Designing a minibinder against a DUF2004 protein

The target is a DUF2004 domain-containing protein from Pseudoalteromonas.

Target sequence: MEKLLKLIDKHLEDSEVVRFLNDYSLQFEHDDDEYYISFTDIGLEIIADDDKRINTVFISSLSKGAIKEYSPIIKGVNFRSSRAEVRNVMGIPTKSGNPLADTILEPTAGYDRYDNEQYAIHFEYNSENSTISLITLMSVNDAP

Starting binder sequence: MSKELEVEIVRELVREMGRKNPLKPSPDTIIDISVYKIEKEGLTLAEVIERMIDEAGRKETRNSLGMIKFLKEALAEVRQ

The two are predicted to dock like this:
Amino acid sequence: MEKLLKLIDKHLEDSEVVRFLNDYSLQFEHDDDEYYISFTDIGLEIIADDDKRINTVFISSLSKGAIKEYSPIIKGVNFRSSRAEVRNVMGIPTKSGNPLADTILEPTAGYDRYDNEQYAIHFEYNSENSTISLITLMSVNDAP
Amino acid sequence: MSKELEVEIVRELVREMGRKNPLKPSPDTIIDISVYKIEKEGLTLAEVIERMIDEAGRKETRNSLGMIKFLKEALAEVRQ
Repeated sequence: MEKLLKLIDKHLEDSEVVRFLNDYSLQFEHDDDEYYISFTDIGLEIIADDDKRINTVFISSLSKGAIKEYSPIIKGVNFRSSRAEVRNVMGIPTKSGNPLADTILEPTAGYDRYDNEQYAIHFEYNSENSTISLITLMSVNDAP
Repeated sequence: MSKELEVEIVRELVREMGRKNPLKPSPDTIIDISVYKIEKEGLTLAEVIERMIDEAGRKETRNSLGMIKFLKEALAEVRQ
């Protein structure tokens, strides 16, 4: 997981990125204004902008995939961590929300967002058991 | 801008967003809610778009991040 954070803001041709892709036998695809790897069946998606700079990584909870459920993500947080356990490790979130149903768009799940000078991390929680369902890593410059 | 024009713009906006991104609920449902907010609750088109941006920002999936970009561009055009 912390290897994935190190990809943020790296160029696609950086040796660290190339080595990561070779280890997983992955290649970027190009469509419109972005480069991407879309491996939703292994729980990983990586996005780079038109300048070939990685700005977003999505990590989904899967029992078999690039990221196993028990693999530490950040400071020992993994996909079995509860929202309370995430907050205990990560501290007070920069932004947070409870599930919201009175919406124009689709209802939203609970989330915690952690920003620092280098990146933003968004934890989305499963509504049924409050464990992590999705982690989104973003460049601080591209995070909403 | 008249409410009739705002309603026509939000219909076109949501349909275009749905062509670029999978929408839940359906585009028709989103349009119905948006039109109700403009016609009955007195929100401006810009306020409806701002609410959608806030809601999409709560999820931060690939789809929602794409919607935020699209909606911010639309908001900028509305405010010209």

All structures and binding changes here are computed predictions, not measurements.

Problem. The starting binder is the current lead. Its loop residue Pro25 touches target Leu105 and Glu106, its Ile30 (helix 2) touches target Leu105, and its Met52 (helix 3) touches target Ile104 and Leu105. What does P25H/I30A/M52L do?

Solution. Predicted binding is weaker. Leu52 keeps both partners, but His25 and Ala30 leave target Leu105, and binder Lys24 loses a backbone hydrogen bond to target Glu106. Poorer cover of this hydrophobic target loop may be responsible.

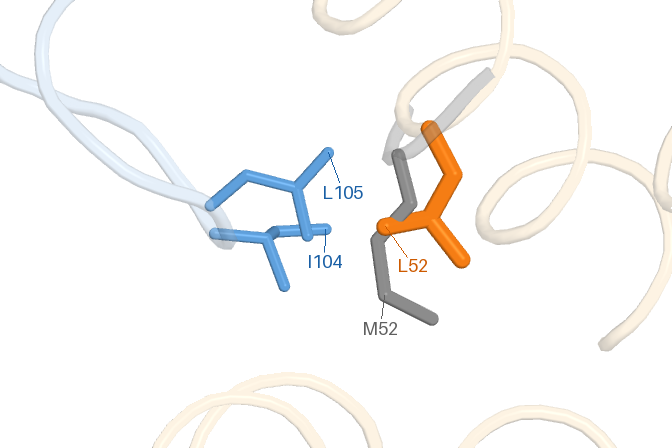
M52L beside target Ile104 and Leu105, with the old side chain gray, the new one orange and target residues blue. Here and below, any dashes link polar atoms that lie close in one sampled model; the text goes by what most predictions agree on, which may be fewer bonds.

Problem. In binder helix 3, Met52 rests against target Ile104 and Leu105, while Ala56 grazes the latter. How does M52I/A56V fare?

Solution. The calculation strongly disfavors it and finds no reliable pose. Both new residues are beta-branched, which may strain the helix or crowd the target loop.

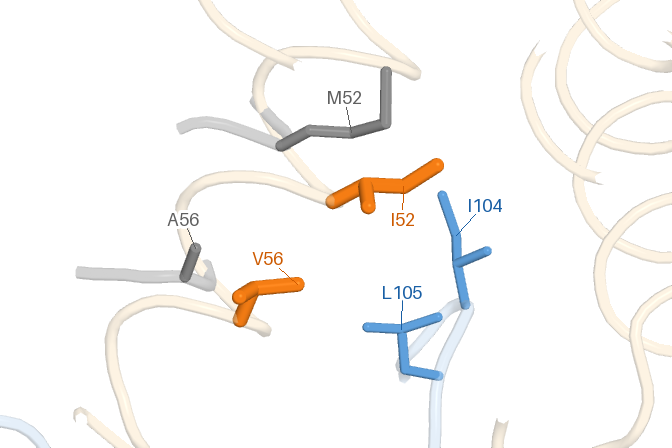
M52I/A56V near target Ile104 and Leu105.

Problem. Binder Glu55, in helix 3, touches target Thr103 and Ile104 and hydrogen-bonds to the backbone of target Ile104 and Leu105. What happens when it changes along with neighboring Ala56, in E55N/A56I?

Solution. This mutant is predicted to impair binding severely, and its placement is uncertain. The shorter asparagine may miss the target backbone, while isoleucine may be too bulky.

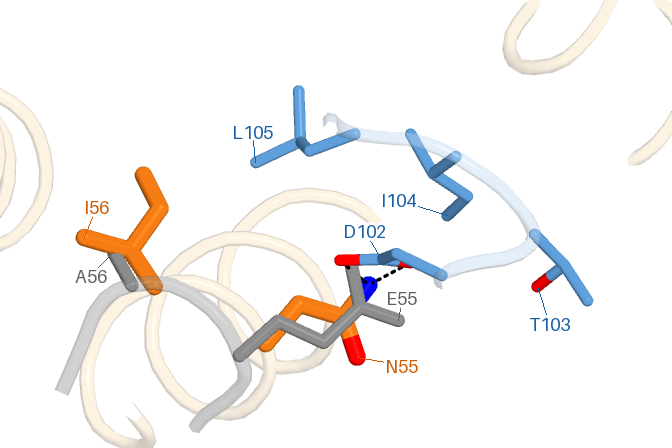
E55N/A56I with target Asp102 through Leu105.

Problem. Further along helix 3, binder Arg58 lies against target Leu100, Thr108 and Tyr111. What follows from replacing it and the backbone-bonding Glu55, in E55W/R58W?

Solution. Predicted binding is much weaker. No dependable pose emerges, but tryptophan cannot accept hydrogen bonds as glutamate does, and two large rings may not fit.

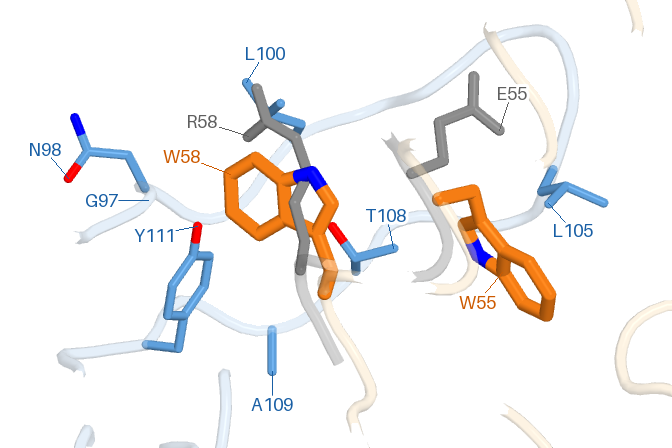
E55W/R58W amid target residues including Leu100, Leu105, Thr108 and Tyr111.

Problem. R58L/I68Q changes the same binder arginine together with Ile68, which meets target Pro144 from helix 4. What is the effect?

Solution. The pair is predicted to destabilize the complex greatly, leaving its geometry unresolved. Leucine may lack the necessary reach, and polar glutamine may suit the proline ring poorly.

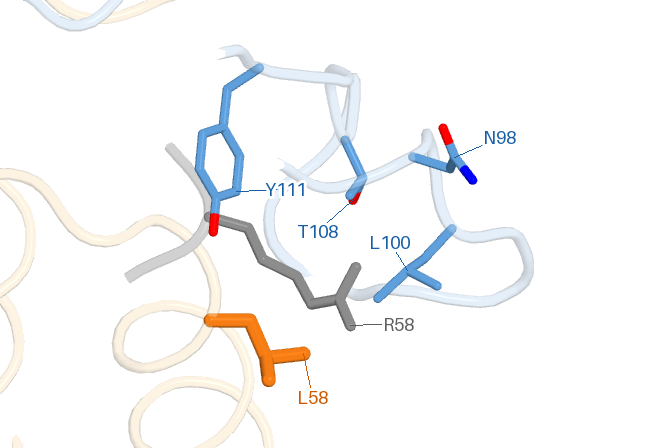
R58L with target Asn98, Leu100, Thr108 and Tyr111.

Problem. Binder Leu65, in helix 4, sits against target Phe58, Met138 and Pro144, while binder Pro25 and Ala56 border target Leu105. How does P25N/A56L/L65I compare with the current lead?

Solution. It is heavily disfavored by the calculation, with no trustworthy contacts to inspect. Every mutant enlarging Ala56 has behaved this way, suggesting limited room, although none isolates that change.

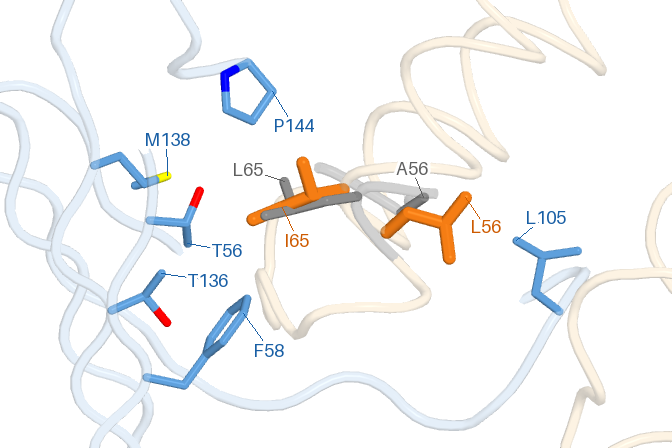
A56L/L65I with target Phe58, Leu105, Met138 and Pro144.

Problem. Binder Lys37, in helix 2, touches target Ile104, whereas Lys72, in helix 4, has no steady partner. What does K37L/K72R do?

Solution. It is predicted to improve binding and becomes the current lead. Leu37 keeps the contact with target Ile104, Arg72 brushes target Pro144, and binder Arg58 gains hydrogen bonds to target Asn98 and Thr108. Leucine plausibly suits a hydrophobic neighbor better than lysine does, though either mutation could contribute.

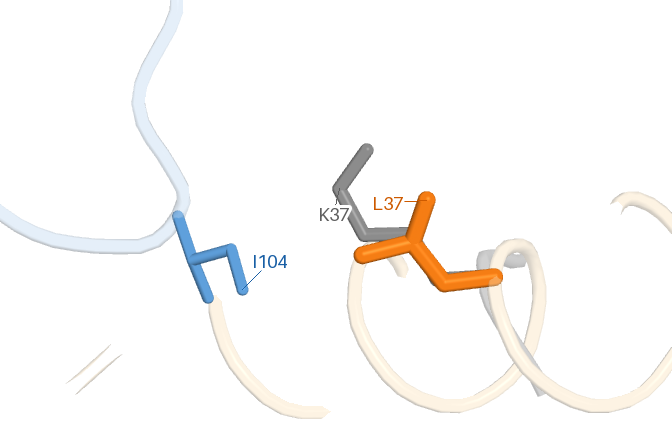
K37L beside target Ile104.

Problem. Binder Arg58 now bonds to target Asn98 and Thr108. In the following binder loop, Glu60 forms a salt bridge with target Arg113, and Thr61 skims target Phe58 and Leu134. What comes of R58F/E60L/T61D?

Solution. Predicted binding is stronger, making this mutant the current lead. Binder Phe58 lies against target Gly97, Leu100, Thr108 and Tyr111. Leu60 loses the salt bridge but still touches target His122 and Pro144 and keeps its backbone hydrogen bond to target Thr136, while Asp61 remains peripheral. Nonpolar side chains may be cheaper to bury here than charged ones, offsetting the lost polar bonds.

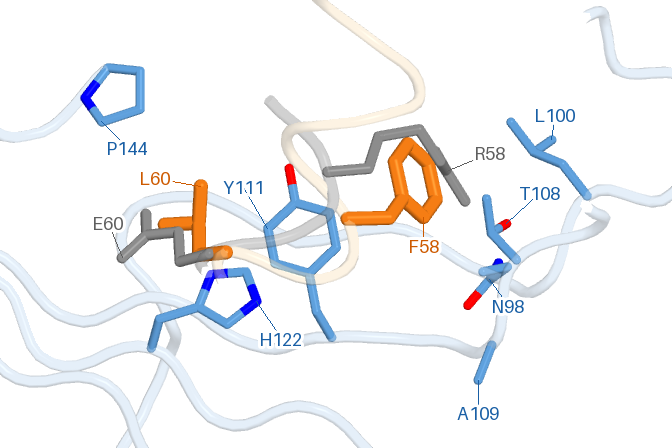
R58F/E60L with target Leu100, Thr108, Tyr111, His122 and Pro144.

Problem. Binder Met52 and Glu55 hold target Ile104 and Leu105, while Lys69, in helix 4, grazes target Asp33. How does M52E/E55K/K69Y fare?

Solution. The calculation strongly disfavors it. Glu52 has no steady contact, Lys55 only brushes target Glu106, and Tyr69 makes glancing contacts, including target Met138. Losing both hydrophobic packing and backbone hydrogen bonds probably releases the target loop.

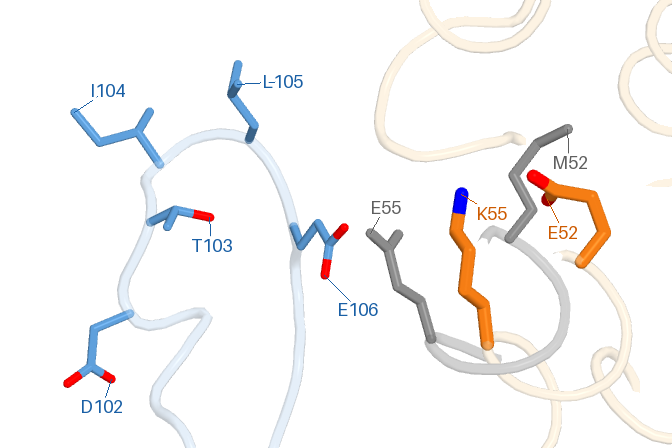
M52E/E55K with target Asp102 through Glu106.

Problem. Binder Pro25 touches target Leu105 and Glu106. In helix 4, Arg62 pairs with target Glu45 and touches target Phe58, while Met67 skims target Leu105. What does P25S/R62K/M67L do?

Solution. It is predicted to impair binding. Ser25 hydrogen-bonds to the target Leu105 backbone and Lys62 forms salt bridges with target Glu34 and Glu45, but Leu67 disengages and binder Lys24 loses its backbone bond to target Glu106. Proline's rigidity may help position that binder loop.

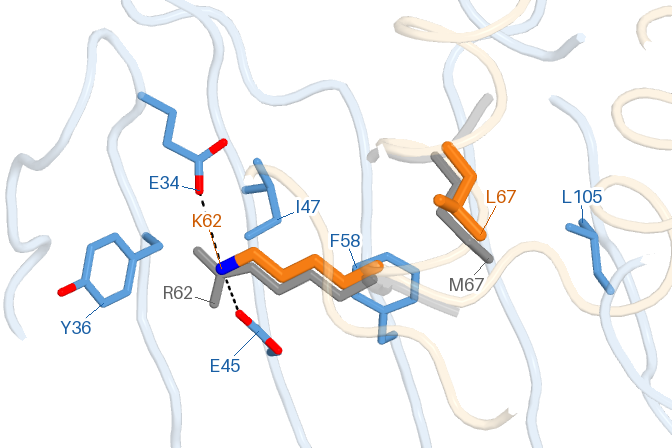
R62K/M67L with target Glu34, Glu45, Phe58 and Leu105.

Problem. Binder Leu37 touches target Ile104, and Glu55 bonds to the same target loop's backbone. What is the effect of L37Y/E55D?

Solution. Predicted binding is far weaker. Asp55 keeps the hydrogen bonds but stops packing against target Ile104, while Tyr37 adds a bond to the target Asp102 backbone. The shorter acid may shift the binder, though these contacts hardly explain so large a loss.

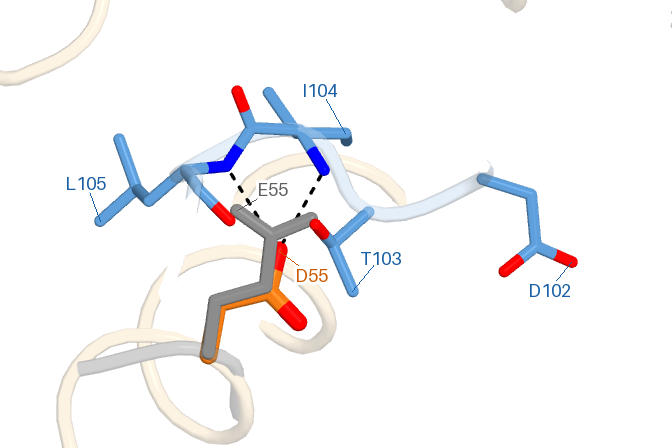
E55D with target Asp102 through Leu105.

Problem. Binder Lys24 shares a backbone hydrogen bond with target Glu106, and Leu60 touches target His122 and Pro144. What happens with K24D/L60I?

Solution. The mutations are predicted to destabilize the complex markedly. Ile60 adds packing against target Thr136 and Met138, but binder Leu65 loses the latter, and Asp24 merely grazes target Leu105. Repulsion between Asp24 and target Glu106 may contribute.

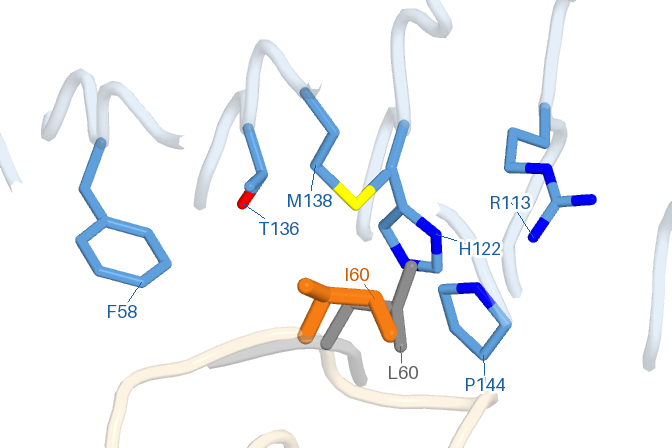
L60I with target His122, Thr136, Met138 and Pro144.

Problem. Binder loop residue Lys59 forms a salt bridge with target Glu124, and Arg72 rests on target Pro144. How does K59S/R72K fare?

Solution. It is favored by the calculation and becomes the current lead. Ser59 hydrogen-bonds to target Glu124, the restored Lys72 only skims target Pro144, and binder Phe58 shifts from target Leu100 to Asn98. A compact serine may satisfy the acid at less cost in flexibility, but its effect is not isolated.

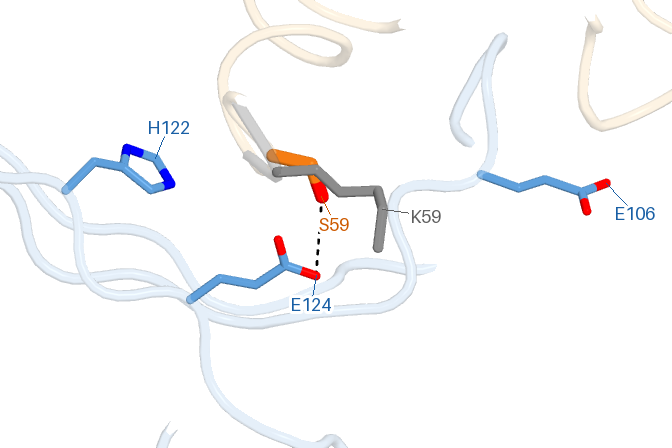
K59S with target Glu106, His122 and Glu124.

Problem. Binder Pro25 lies against target Leu105 and Glu106, while Asp61 grazes target Phe58 and Leu134. What does P25H/D61Y do?

Solution. Predicted binding is much weaker. His25 keeps both partners and Tyr61 hydrogen-bonds to target Glu106, while binder Glu55 loses packing against target Leu105. The contacts do not clearly account for the size of the drop.

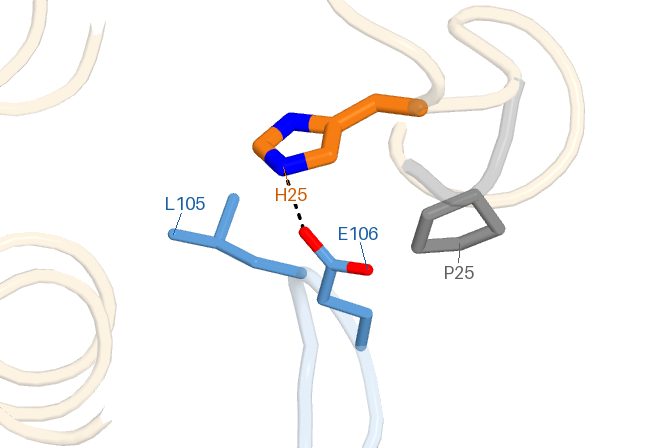
P25H beside target Leu105 and Glu106, with the old binder laid onto the new pose.

Problem. From binder helix 2, Ile30 touches target Leu105 and Leu37 touches target Ile104. What follows from I30V/L37P?

Solution. This pair is predicted to impair binding. Val30 scarcely reaches those target residues, and Pro37 has no steady contact. Shorter side chains probably cover them less well, and proline may distort the helix.

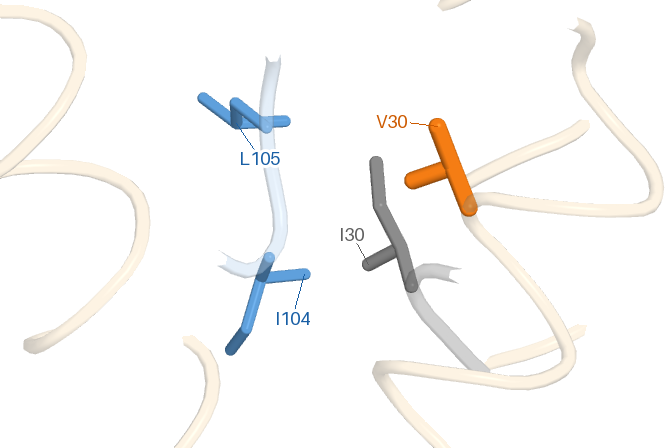
I30V near target Ile104 and Leu105.

Problem. Binder Leu37 and Glu55 engage the target loop around Ile104, while Arg62 pairs with target Glu45. How does L37K/E55S/R62Q compare with the current lead?

Solution. The calculation strongly disfavors it. Lys37 gains a salt bridge to target Asp102, but Ser55 lacks the bonds to the target backbone, and Gln62 loses target Glu45. The new ion pair apparently cannot repay those losses.

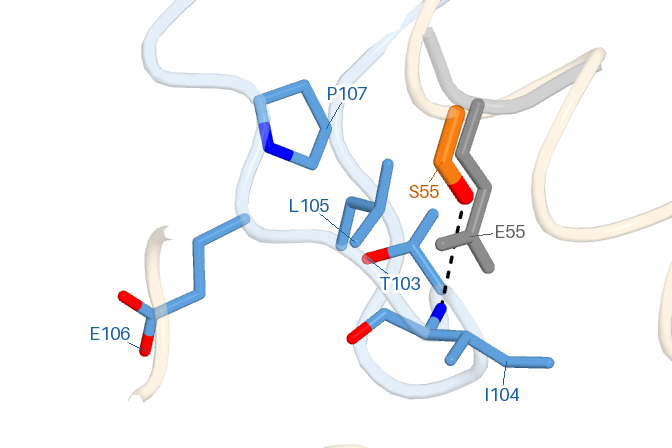
E55S with target Thr103 through Pro107.

The best design is therefore the K59S/R72K mutant, which differs from the start by K37L/R58F/K59S/E60L/T61D. Its predicted binding is far stronger than the starting binder's, and its interface is modelled with confidence.

Final sequence: MSKELEVEIVRELVREMGRKNPLKPSPDTIIDISVYLIEKEGLTLAEVIERMIDEAGFSLDRNSLGMIKFLKEALAEVRQ

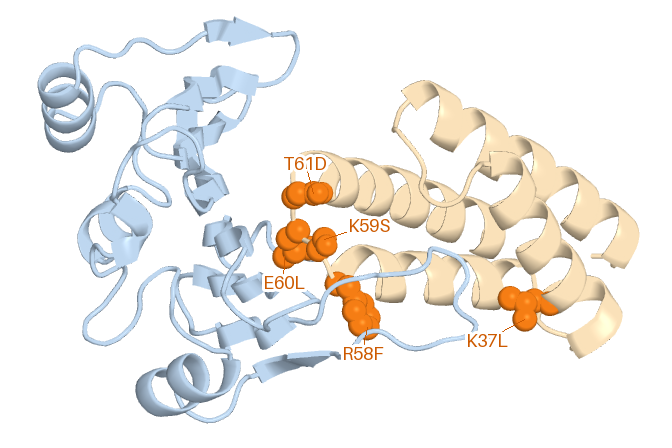
The final complex, with the target pale blue, the binder pale orange and side chains that differ from the start as orange spheres.

The predictions favor a binder that surrounds target Ile104 and Leu105 with nonpolar side chains, here Pro25, Ile30, Ile33, Leu37 and Met52, while Glu55 bonds to that loop's backbone. They also favor phenylalanine at binder position 58 against target Tyr111, a small hydrogen-bond donor at 59 for target Glu124, and leucine at 60 against target His122. In helix 4, binder Arg62 supplies a positive charge for target Glu45, while Leu65 and Ile68 cover the hydrophobic patch around target Pro144.

The predictions disfavor mutants that replace binder Glu55, Met52 or Pro25, enlarge Ala56, shorten Ile30, or put an acid at 24 or proline at 37. Because the mutations always come in groups, each of these preferences is an inference.